The target is a cyclase family protein from Bacillota.

Target sequence: MLIDLTLKMSKSDFITDDPSRKLGHFGTHCDVMNKEFLLENIKRVGKIIDISNIKDREVNITDINIEIEKNDFVIFKTDHLKINGYGAKEYQIKSAELSDSVIDFLIKKKVSLIGVDAPGLQKASKHGEVDQLCADHNIFVIENLCNIDTLYEKVKNNSFTVYCFPLNLLDSTGLSCRVIAEF

Starting binder, a 63-residue minibinder: MKDVEDLDEEDAKYILQYYADELGFYNFDKDASLEELREEIIELFKDDPEEYEAVKEKGLKKK

In silico complex, binder last:
């Protein structure tokens, strides 16, 4: 069974008279920063951690209730995209709030990719720093994932296969990507 | 967020531009009046004044 985790974008979403808008940071995308997305990252074991019920606090290591392994594609399910919609102002302010200790834990585990159905892993003031910290360890953040609630209902705490196919763009810190789960 | 009404147009734009740069899909009206720019900042950060101060510091640092 295949589930598309990629936000559907219209042609007009890419047409802008503002050249400061970043190519590759629209929709479902991979924040490679100054690094290269390696072909070995295309197919990974996926894990989902449901954090959608965590409110008014950061996500801590104790909220991770499944085994995390090297090279995993670890997805944190927030439900923010589902509830608010990509273009809504309410979505723009809804990052995941992973604690620094969770970030350090994932780095220590040497995961391959970290995914969220939210604008980022941490609030805007920390967003670029956490993406760069992960990229410095060859871990890339995948933002604005879709259908994570549907996938979670199918797999729960079981692992699955995740495919991530970024565009092969030069000189971009973000790569629009197609993300597909198989279970 | 007690200093938003003291922001000039340049400072307000640097703050909003930092937020737009970090999110990629966020954008604001660069031709908006100063009062409209201040109102946008309030709407973004009214529930998180600590985040406002952090974004302000980083945005103004790029001046």
């Amino acid at each position: 069974m295949l589930i598309d985790l990629t936000l559907k974008m219209s042609k007009s979403d890419f047409i802008t008279d503002d050249p400061s808008r970043k190519l590759g940071h629209f929709g479902t995308h991979c924040d490679v920063m100054n690094k290269e997305f390696l072909l070995e990252n295309i197919k990974r074991v996926g894990k989902i951690i449901d954090i959608s019920n965590i409110k008014d606090r950061e996500v801590n290591i104790t909220d991770i209730n499944i085994e995390i392994e090297k090279n995993d594609f670890v997805i944190f399910k927030t439900d923010h995209l589902k509830i608010n919609g990509y273009g809504a102002k309410e979505y723009q302010i809804k990052s995941a709030e992973l604690s620094d200790s969770v970030i350090d834990f994932l780095i220590k585990k040497k995961v391959s990719l970290i995914g969220v159905d939210a604008p980022g892993l941490q609030k805007a003031s920390k967003h670029g720093e956490v993406d760069q910290l992960c990229a410095d360890h060859n871990i890339f953040v995948i933002e604005n994932l879709c259908n994570i609630d549907t996938l979670y209902e199918k797999v729960k705490n079981n692992s699955f296969t995740v495919y991530c196919f970024p565009l092969n763009l030069l000189d971009s810190t973000g790569l629009s990507c197609r993300v597909i789960a198989e279970f | 967020m007690k200093d938003v009404e003291d922001l000039d147009e340049e400072d307000a734009k640097y703050i909003l531009q930092y937020y737009a740069d970090e999110l990629g899909f966020y954008n604001f009206d660069k031709d908006a009046s100063l009062e409209e720019l201040r109102e946008e900042i309030i709407e973004l950060f009214k529930d998180d004044p600590e985040e406002y101060e952090a974004v302000k510091e980083k945005g103004l640092k790029k001046k």

Nothing here is measured: every structure and every effect on binding is a model's prediction.

Modeling suggests that, upon the substitution p.Phe25Ala, the binder retains its affinity for the target. The binder's loop residue Phe25 lies against target Tyr86, Tyr91, Gln92 and Pro119. Alanine keeps only the packing with Tyr86, but its backbone hydrogen-bonds to Gln92, and binder Leu23 reaches target Ala124, which may offset the lost ring. The starting design remains the running best.

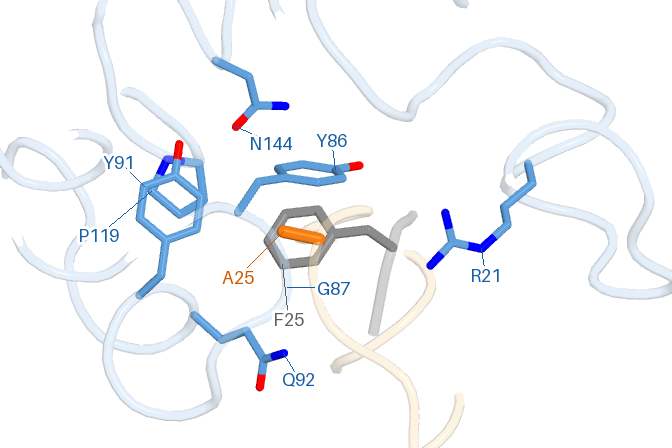
p.Phe25Ala near target Tyr86, Tyr91, Gln92 and Pro119, with the old side chain gray, the new one orange and target residues blue. In every panel, a dashed line is a polar contact in that particular model; only those that persist from model to model count as bonds in the text.

The mutant combining p.Tyr19Phe and p.Leu23Gln, both in helix 2, is predicted to bind better. Binder residue 19 loses its hydroxyl and its hydrogen bond to the backbone of target Gln92, but now packs against Ile93 as well as Ala124. Where binder Leu23 only leaned on Gln92, glutamine hydrogen-bonds to that residue's backbone and to target His127, and touches Ala124. The amide seems to take over the polar job, though neither substitution can be credited alone. This mutant becomes the running best.

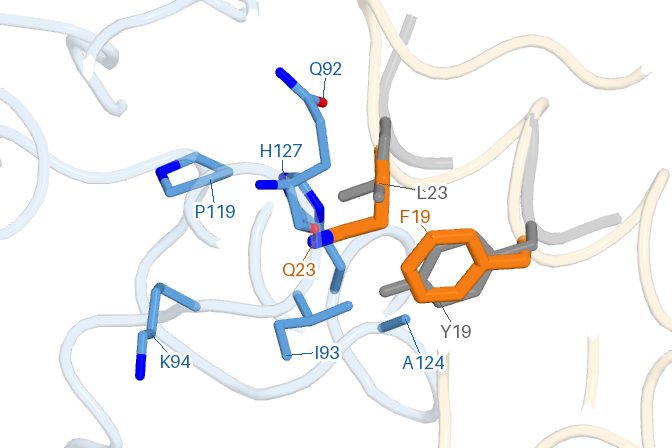
p.Tyr19Phe and p.Leu23Gln beside target Gln92, Ile93, Ala124 and His127.

The p.Phe25Leu mutant's predicted affinity is maintained. In the running best, binder Phe25 rests on target Arg21 and Tyr86, with a backbone hydrogen bond to Arg21. Leucine keeps Tyr86 and trades Arg21 for target Phe26 and Gln92, apparently an even exchange. It is not adopted.

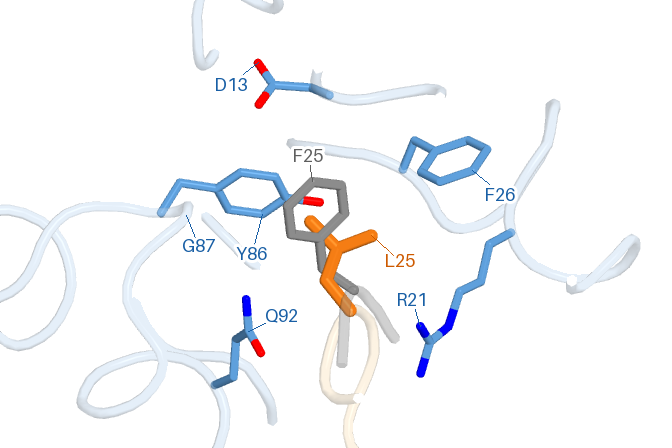
p.Phe25Leu among target Arg21, Phe26, Tyr86 and Gln92.

For p.Asn27Lys, the model's call is no difference. The binder's loop residue Asn27 only grazes target Asp18 and Arg21. Lysine puts a positive charge near Arg21, a repulsion perhaps balanced by a new salt bridge from binder Lys30 to target Asp18. The running best stands.

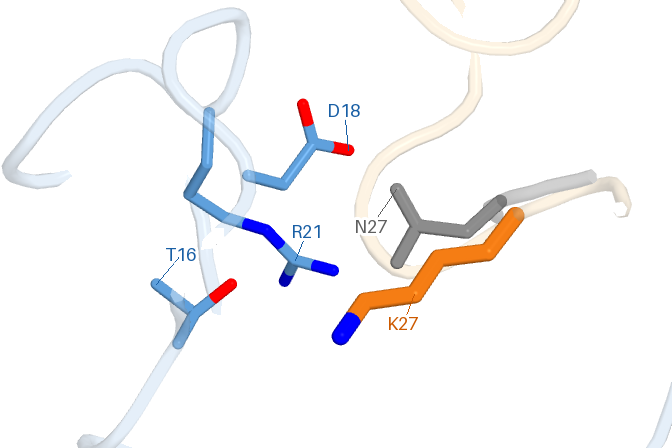
p.Asn27Lys near target Asp18 and Arg21.

Modeling suggests that, with p.Glu22Gln and p.Glu51Ser together, the binder loses a great deal of affinity. In helix 2, binder Glu22 contacts target Ala124, His127 and Gly128. In helix 4, Glu51 packs along target Lys123 and Ser125 and hydrogen-bonds to the backbone of Ala124 and Ser125 and to the Ser125 side chain. The mutant cannot be placed reliably on the target, so its contacts are unknown, and this result alone cannot divide the blame. The pair is dropped.

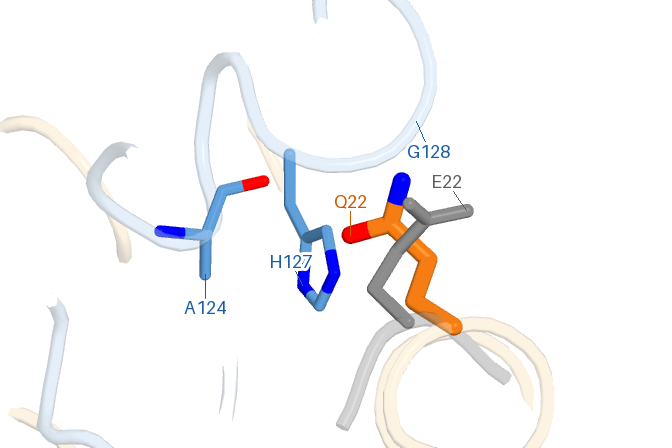
p.Glu22Gln with target Ala124, His127 and Gly128.

The p.Asp48Ser mutant is expected to bind far worse. Binder Asp48, in the loop before helix 4, forms a salt bridge with target Lys123, whereas uncharged serine hardly reaches it. Contacts gained elsewhere, including binder Lys30 with target Asp18, do not compensate, which suggests that this charge pair is an anchor. Asp48 stays.

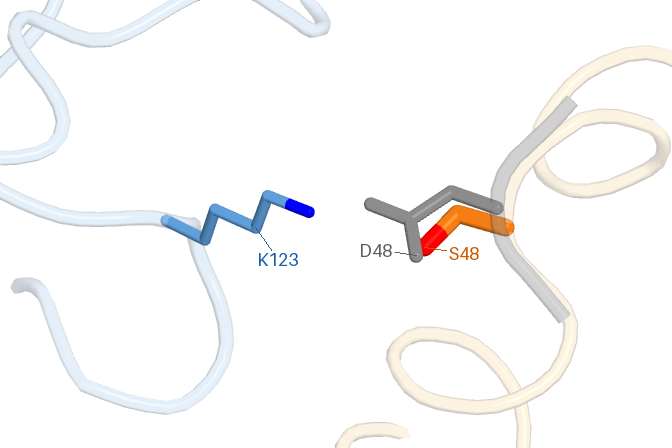
p.Asp48Ser opposite target Lys123.

The p.Glu43Asp mutant's computed affinity holds steady. In helix 3 of the running best, Glu43 merely brushes target Lys89, while the shorter aspartate forms a salt bridge with it. Binder Gly24 and Tyr26 gain backbone hydrogen bonds to target Arg21, and Tyr26 loses one to Gln92. Either acid seems acceptable, and Glu43 is kept.

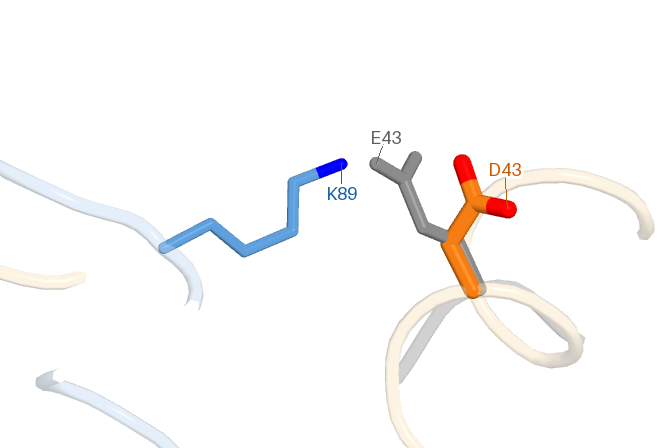
p.Glu43Asp opposite target Lys89.

For p.Asn27Tyr, the predicted call is worse. Tyrosine packs against target Arg21, which the binder's asparagine hardly met, and binder Phe25 gains target Tyr91, Gln92 and Pro119. However, binder Glu22 loses its packing on Ala124, and Tyr26 its backbone hydrogen bond to Gln92. The contacts do not clearly explain the net loss. Asn27 stays.

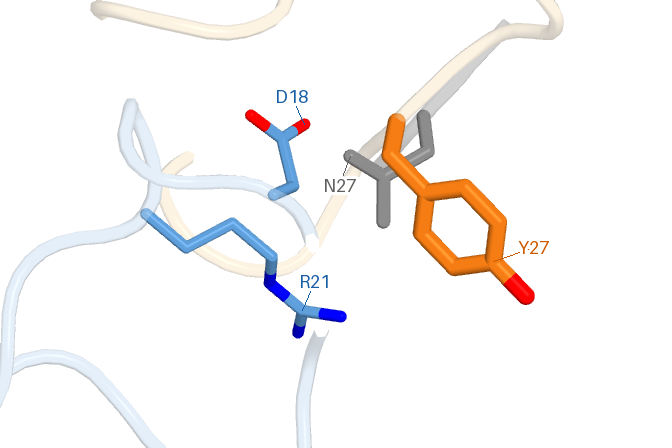
p.Asn27Tyr near target Asp18 and Arg21.

Modeling suggests that, upon p.Glu22Gln alone, the binder gains affinity. Like the glutamate, Gln22 packs on target Ala124, hydrogen-bonds through its backbone to His127, and bonds to the backbone of Gly128. The contacts therefore do not explain the gain, though a neutral amide may be cheaper to shield from water. The result also points to p.Glu51Ser, alone or in combination, as the cause of the earlier double mutant's collapse. This mutant is the new running best.

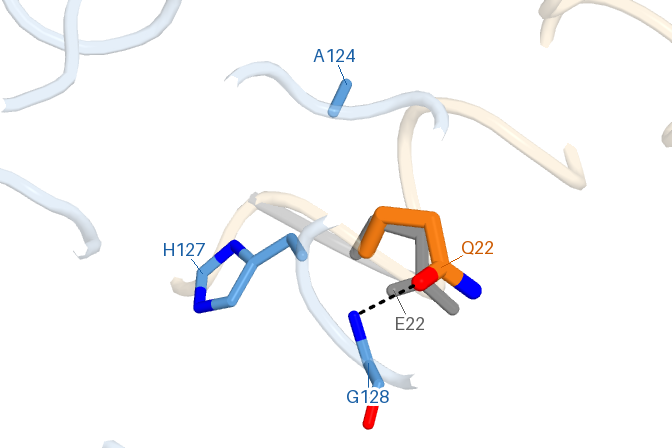
p.Glu22Gln beside target Ala124, His127 and Gly128.

The p.Asp21Glu mutant is predicted to bind about the same. Binder Asp21, in helix 2, forms a salt bridge with target Arg21, while the longer glutamate finds no lasting partner. Backbone hydrogen bonds to target Lys22 and Gln92 also go, but binder Glu43 pairs with Lys89. The bridge to Arg21 appears dispensable, and the running best is unchanged.

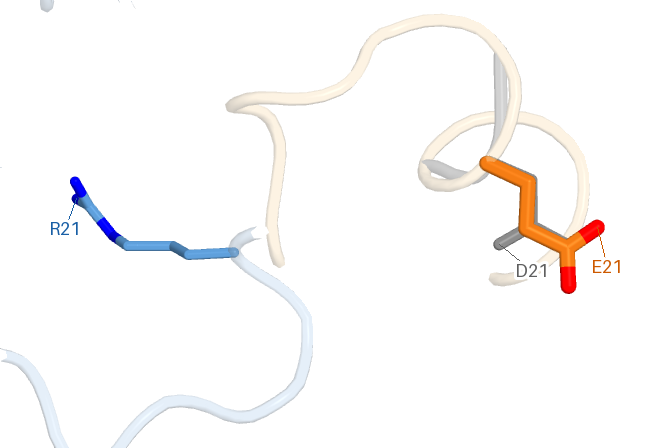
p.Asp21Glu near target Arg21.

The p.Phe25Trp mutant's modeled affinity is maintained. Binder Phe25 now touches target Asp13, Phe26 and Tyr86, and the larger tryptophan keeps only Tyr86. With alanine, leucine and tryptophan all tolerated, and phenylalanine changing partners between models, this loop position looks adaptable rather than tightly enclosed. Phe25 is kept.

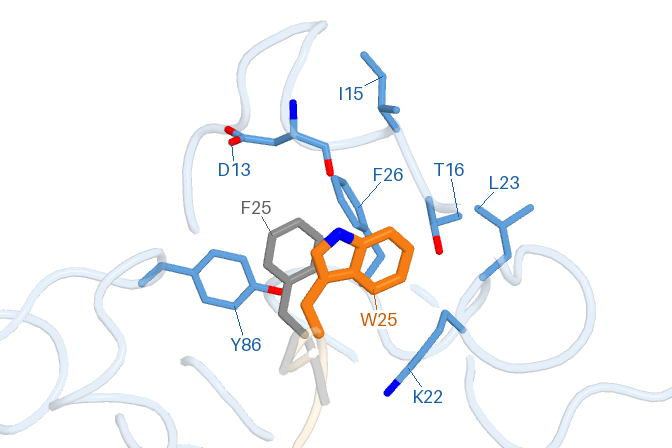
p.Phe25Trp among target Asp13, Phe26 and Tyr86.

For p.Glu40Phe, the model's call is better. In helix 3, binder residue 40 gives up a salt bridge with target Lys89 and packs against it instead, plausibly using the lysine's hydrocarbon stretch. The binder shifts on the target: its Phe19 gains Gln92, and its Phe25 gains Tyr91 and Pro119, while the salt bridge to target Arg21 and backbone hydrogen bonds to Lys22 are lost. The benefit may come from this reseating as much as from the ring itself. This mutant becomes the running best.

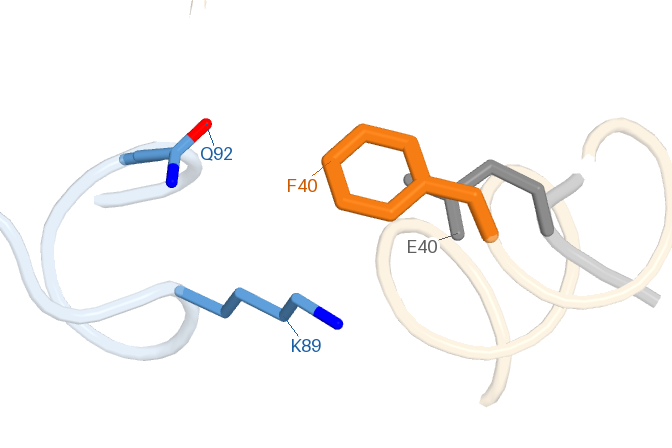
p.Glu40Phe beside target Lys89 and Gln92.

Modeling suggests that, upon p.Phe25Ala with p.Ala54Gln, the binder loses affinity. Of the contacts binder Phe25 makes with target Tyr86, Tyr91, Gln92 and Pro119, alanine retains only Gln92. In helix 4, Gln54 packs on target Ser125, which Ala54 scarcely reached, and binder Leu44 replaces Phe45 against target Ile93. Since p.Phe25Ala was neutral in the starting design, either Gln54 is costly or the ring matters more in the shifted pose. Neither substitution is kept.

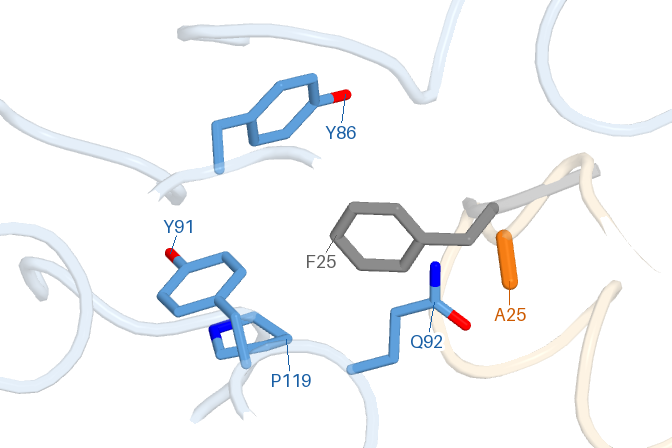
p.Phe25Ala with target Tyr86, Tyr91, Gln92 and Pro119.

The p.Tyr26Ser mutant is expected to bind worse. The binder's loop residue Tyr26 lies on target Arg21 and hydrogen-bonds to the backbone of Lys22. Serine does neither and only skims Asp18, while binder Phe25 loses target Pro119. Its hydroxyl probably lacks the reach that the ring provides, so Tyr26 stays.

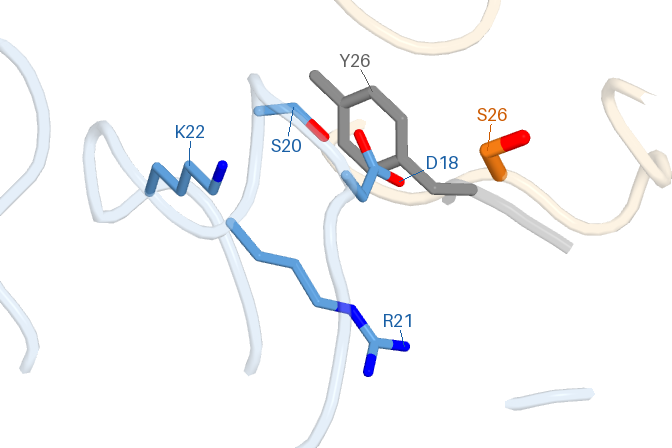
p.Tyr26Ser near target Asp18, Arg21 and Lys22.

The p.Leu44Arg mutant's predicted affinity falls steeply. Binder Leu44, in helix 3, makes only light contact with target Lys89, Gln92 and Ile93. Arginine packs on Gln92 and hydrogen-bonds to its backbone, but binder Gln23 loses its own bond to that backbone, and Phe19 and Phe45 both leave target Ile93. The long, charged side chain seems to disrupt its neighbors' contacts, and it is rejected.

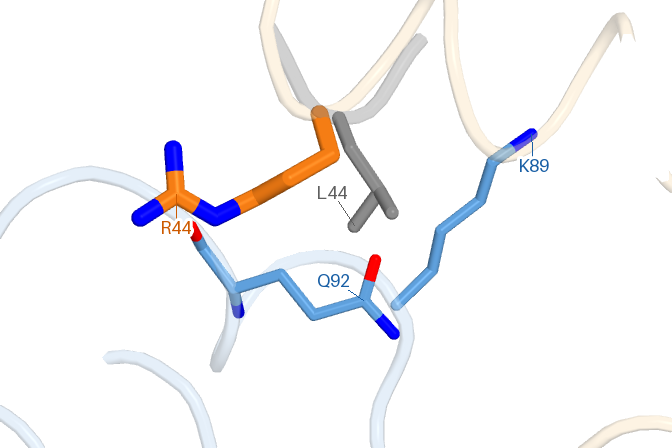
p.Leu44Arg beside target Lys89 and Gln92.

For p.Asp21Trp with p.Asn27Gln, the computed call is worse. Binder residue 21 moves its packing from target Lys22 to Ser20. Binder Asn27, which in this pose hydrogen-bonds to target Gln92, gives way to a glutamine that rests on Asp18. The lost hydrogen bond may matter, but the effects cannot be separated. The running best stands.

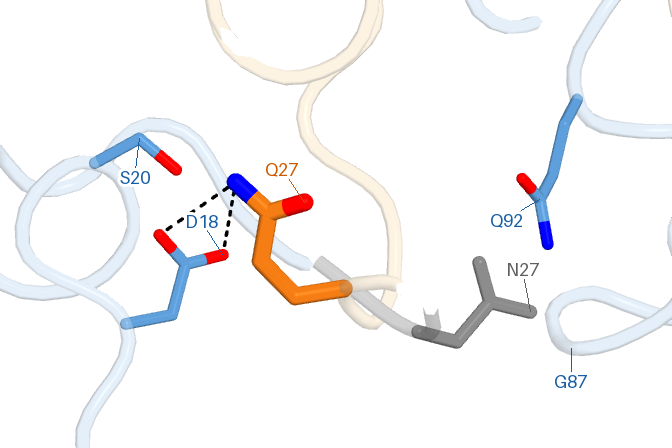
p.Asn27Gln near target Asp18 and Gln92.

Modeling suggests that, upon p.Leu44Asp, the binder loses affinity. Aspartate turns leucine's glancing contacts into a salt bridge with target Lys89, yet binder Phe25 loses target Tyr91 and Pro119, and Tyr26 loses Arg21. Both charges fare poorly at position 44 despite making new bonds, so the nonpolar leucine may help hold the surrounding packing in place. Leu44 stays.

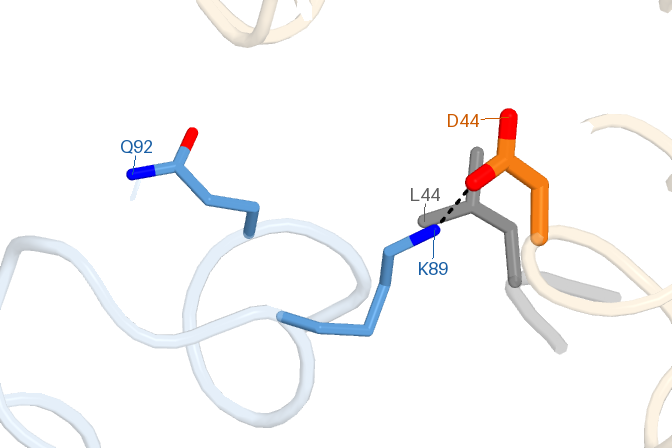
p.Leu44Asp beside target Lys89 and Gln92.

The p.Gln23Ser mutant is predicted to bind far worse. Binder Gln23 hydrogen-bonds to the backbone of target Gln92 and Lys94 and to His127, while packing on Ala124. Serine only grazes Gln92, Pro119 and His127, and binder Phe45 loses target Ile93. A polar group apparently needs glutamine's length to link these stretches of the target. Gln23 stays.

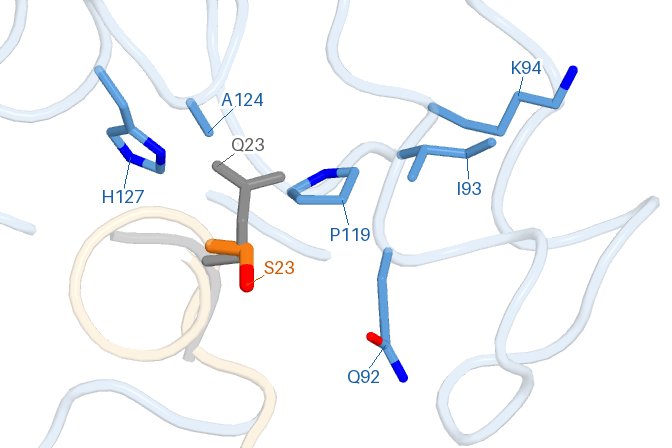
p.Gln23Ser among target Gln92, Lys94, Pro119, Ala124 and His127.

The best design overall carries p.Tyr19Phe, p.Glu22Gln, p.Leu23Gln and p.Glu40Phe. It is predicted to bind far better than the starting design, with a confidently modeled interface.

Final binder: MKDVEDLDEEDAKYILQYFADQQGFYNFDKDASLEELREFIIELFKDDPEEYEAVKEKGLKKK

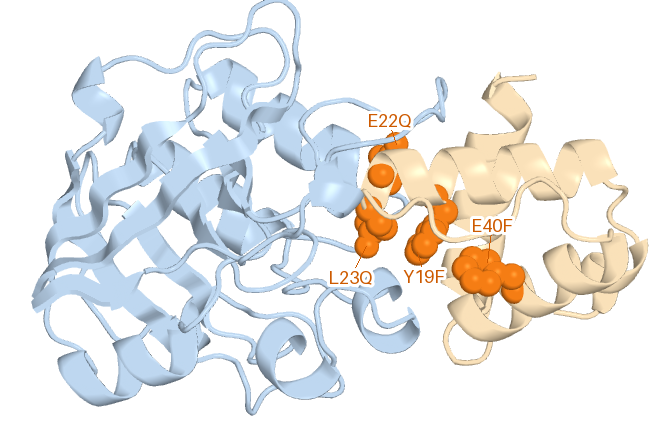
The whole final complex, with the target pale blue, the binder pale orange and side chains that differ from the start as orange spheres.

Against this target, the predictions favor a binder that spans the region around Gln92 and the stretch from Lys123 to Glu129. Binder position 23 wants a long side chain that can hydrogen-bond to both, as glutamine does, and position 22 prefers an amide to an acid. Position 48 needs an acid facing target Lys123. Binder Glu51, bonded to target Ala124 and Ser125, is best kept, though that evidence comes from a double substitution.

The models also favor aromatic packing, with binder Phe40 on target Lys89 and binder Tyr26 on target Arg21. Binder Phe19 and Phe45 cover target Ile93, although neither is tested alone. Position 25 accepts varied nonpolar side chains before the pose shifts, with phenylalanine the safer choice afterward, and positions 21 and 43 take either acid.

The predictions argue against serine at binder positions 23, 26, 48 and probably 51, against tyrosine at 27, and against either charge at 44. An added salt bridge to target Lys89 brings no predicted gain in these mutants, so any new bond should be weighed against the contacts it displaces.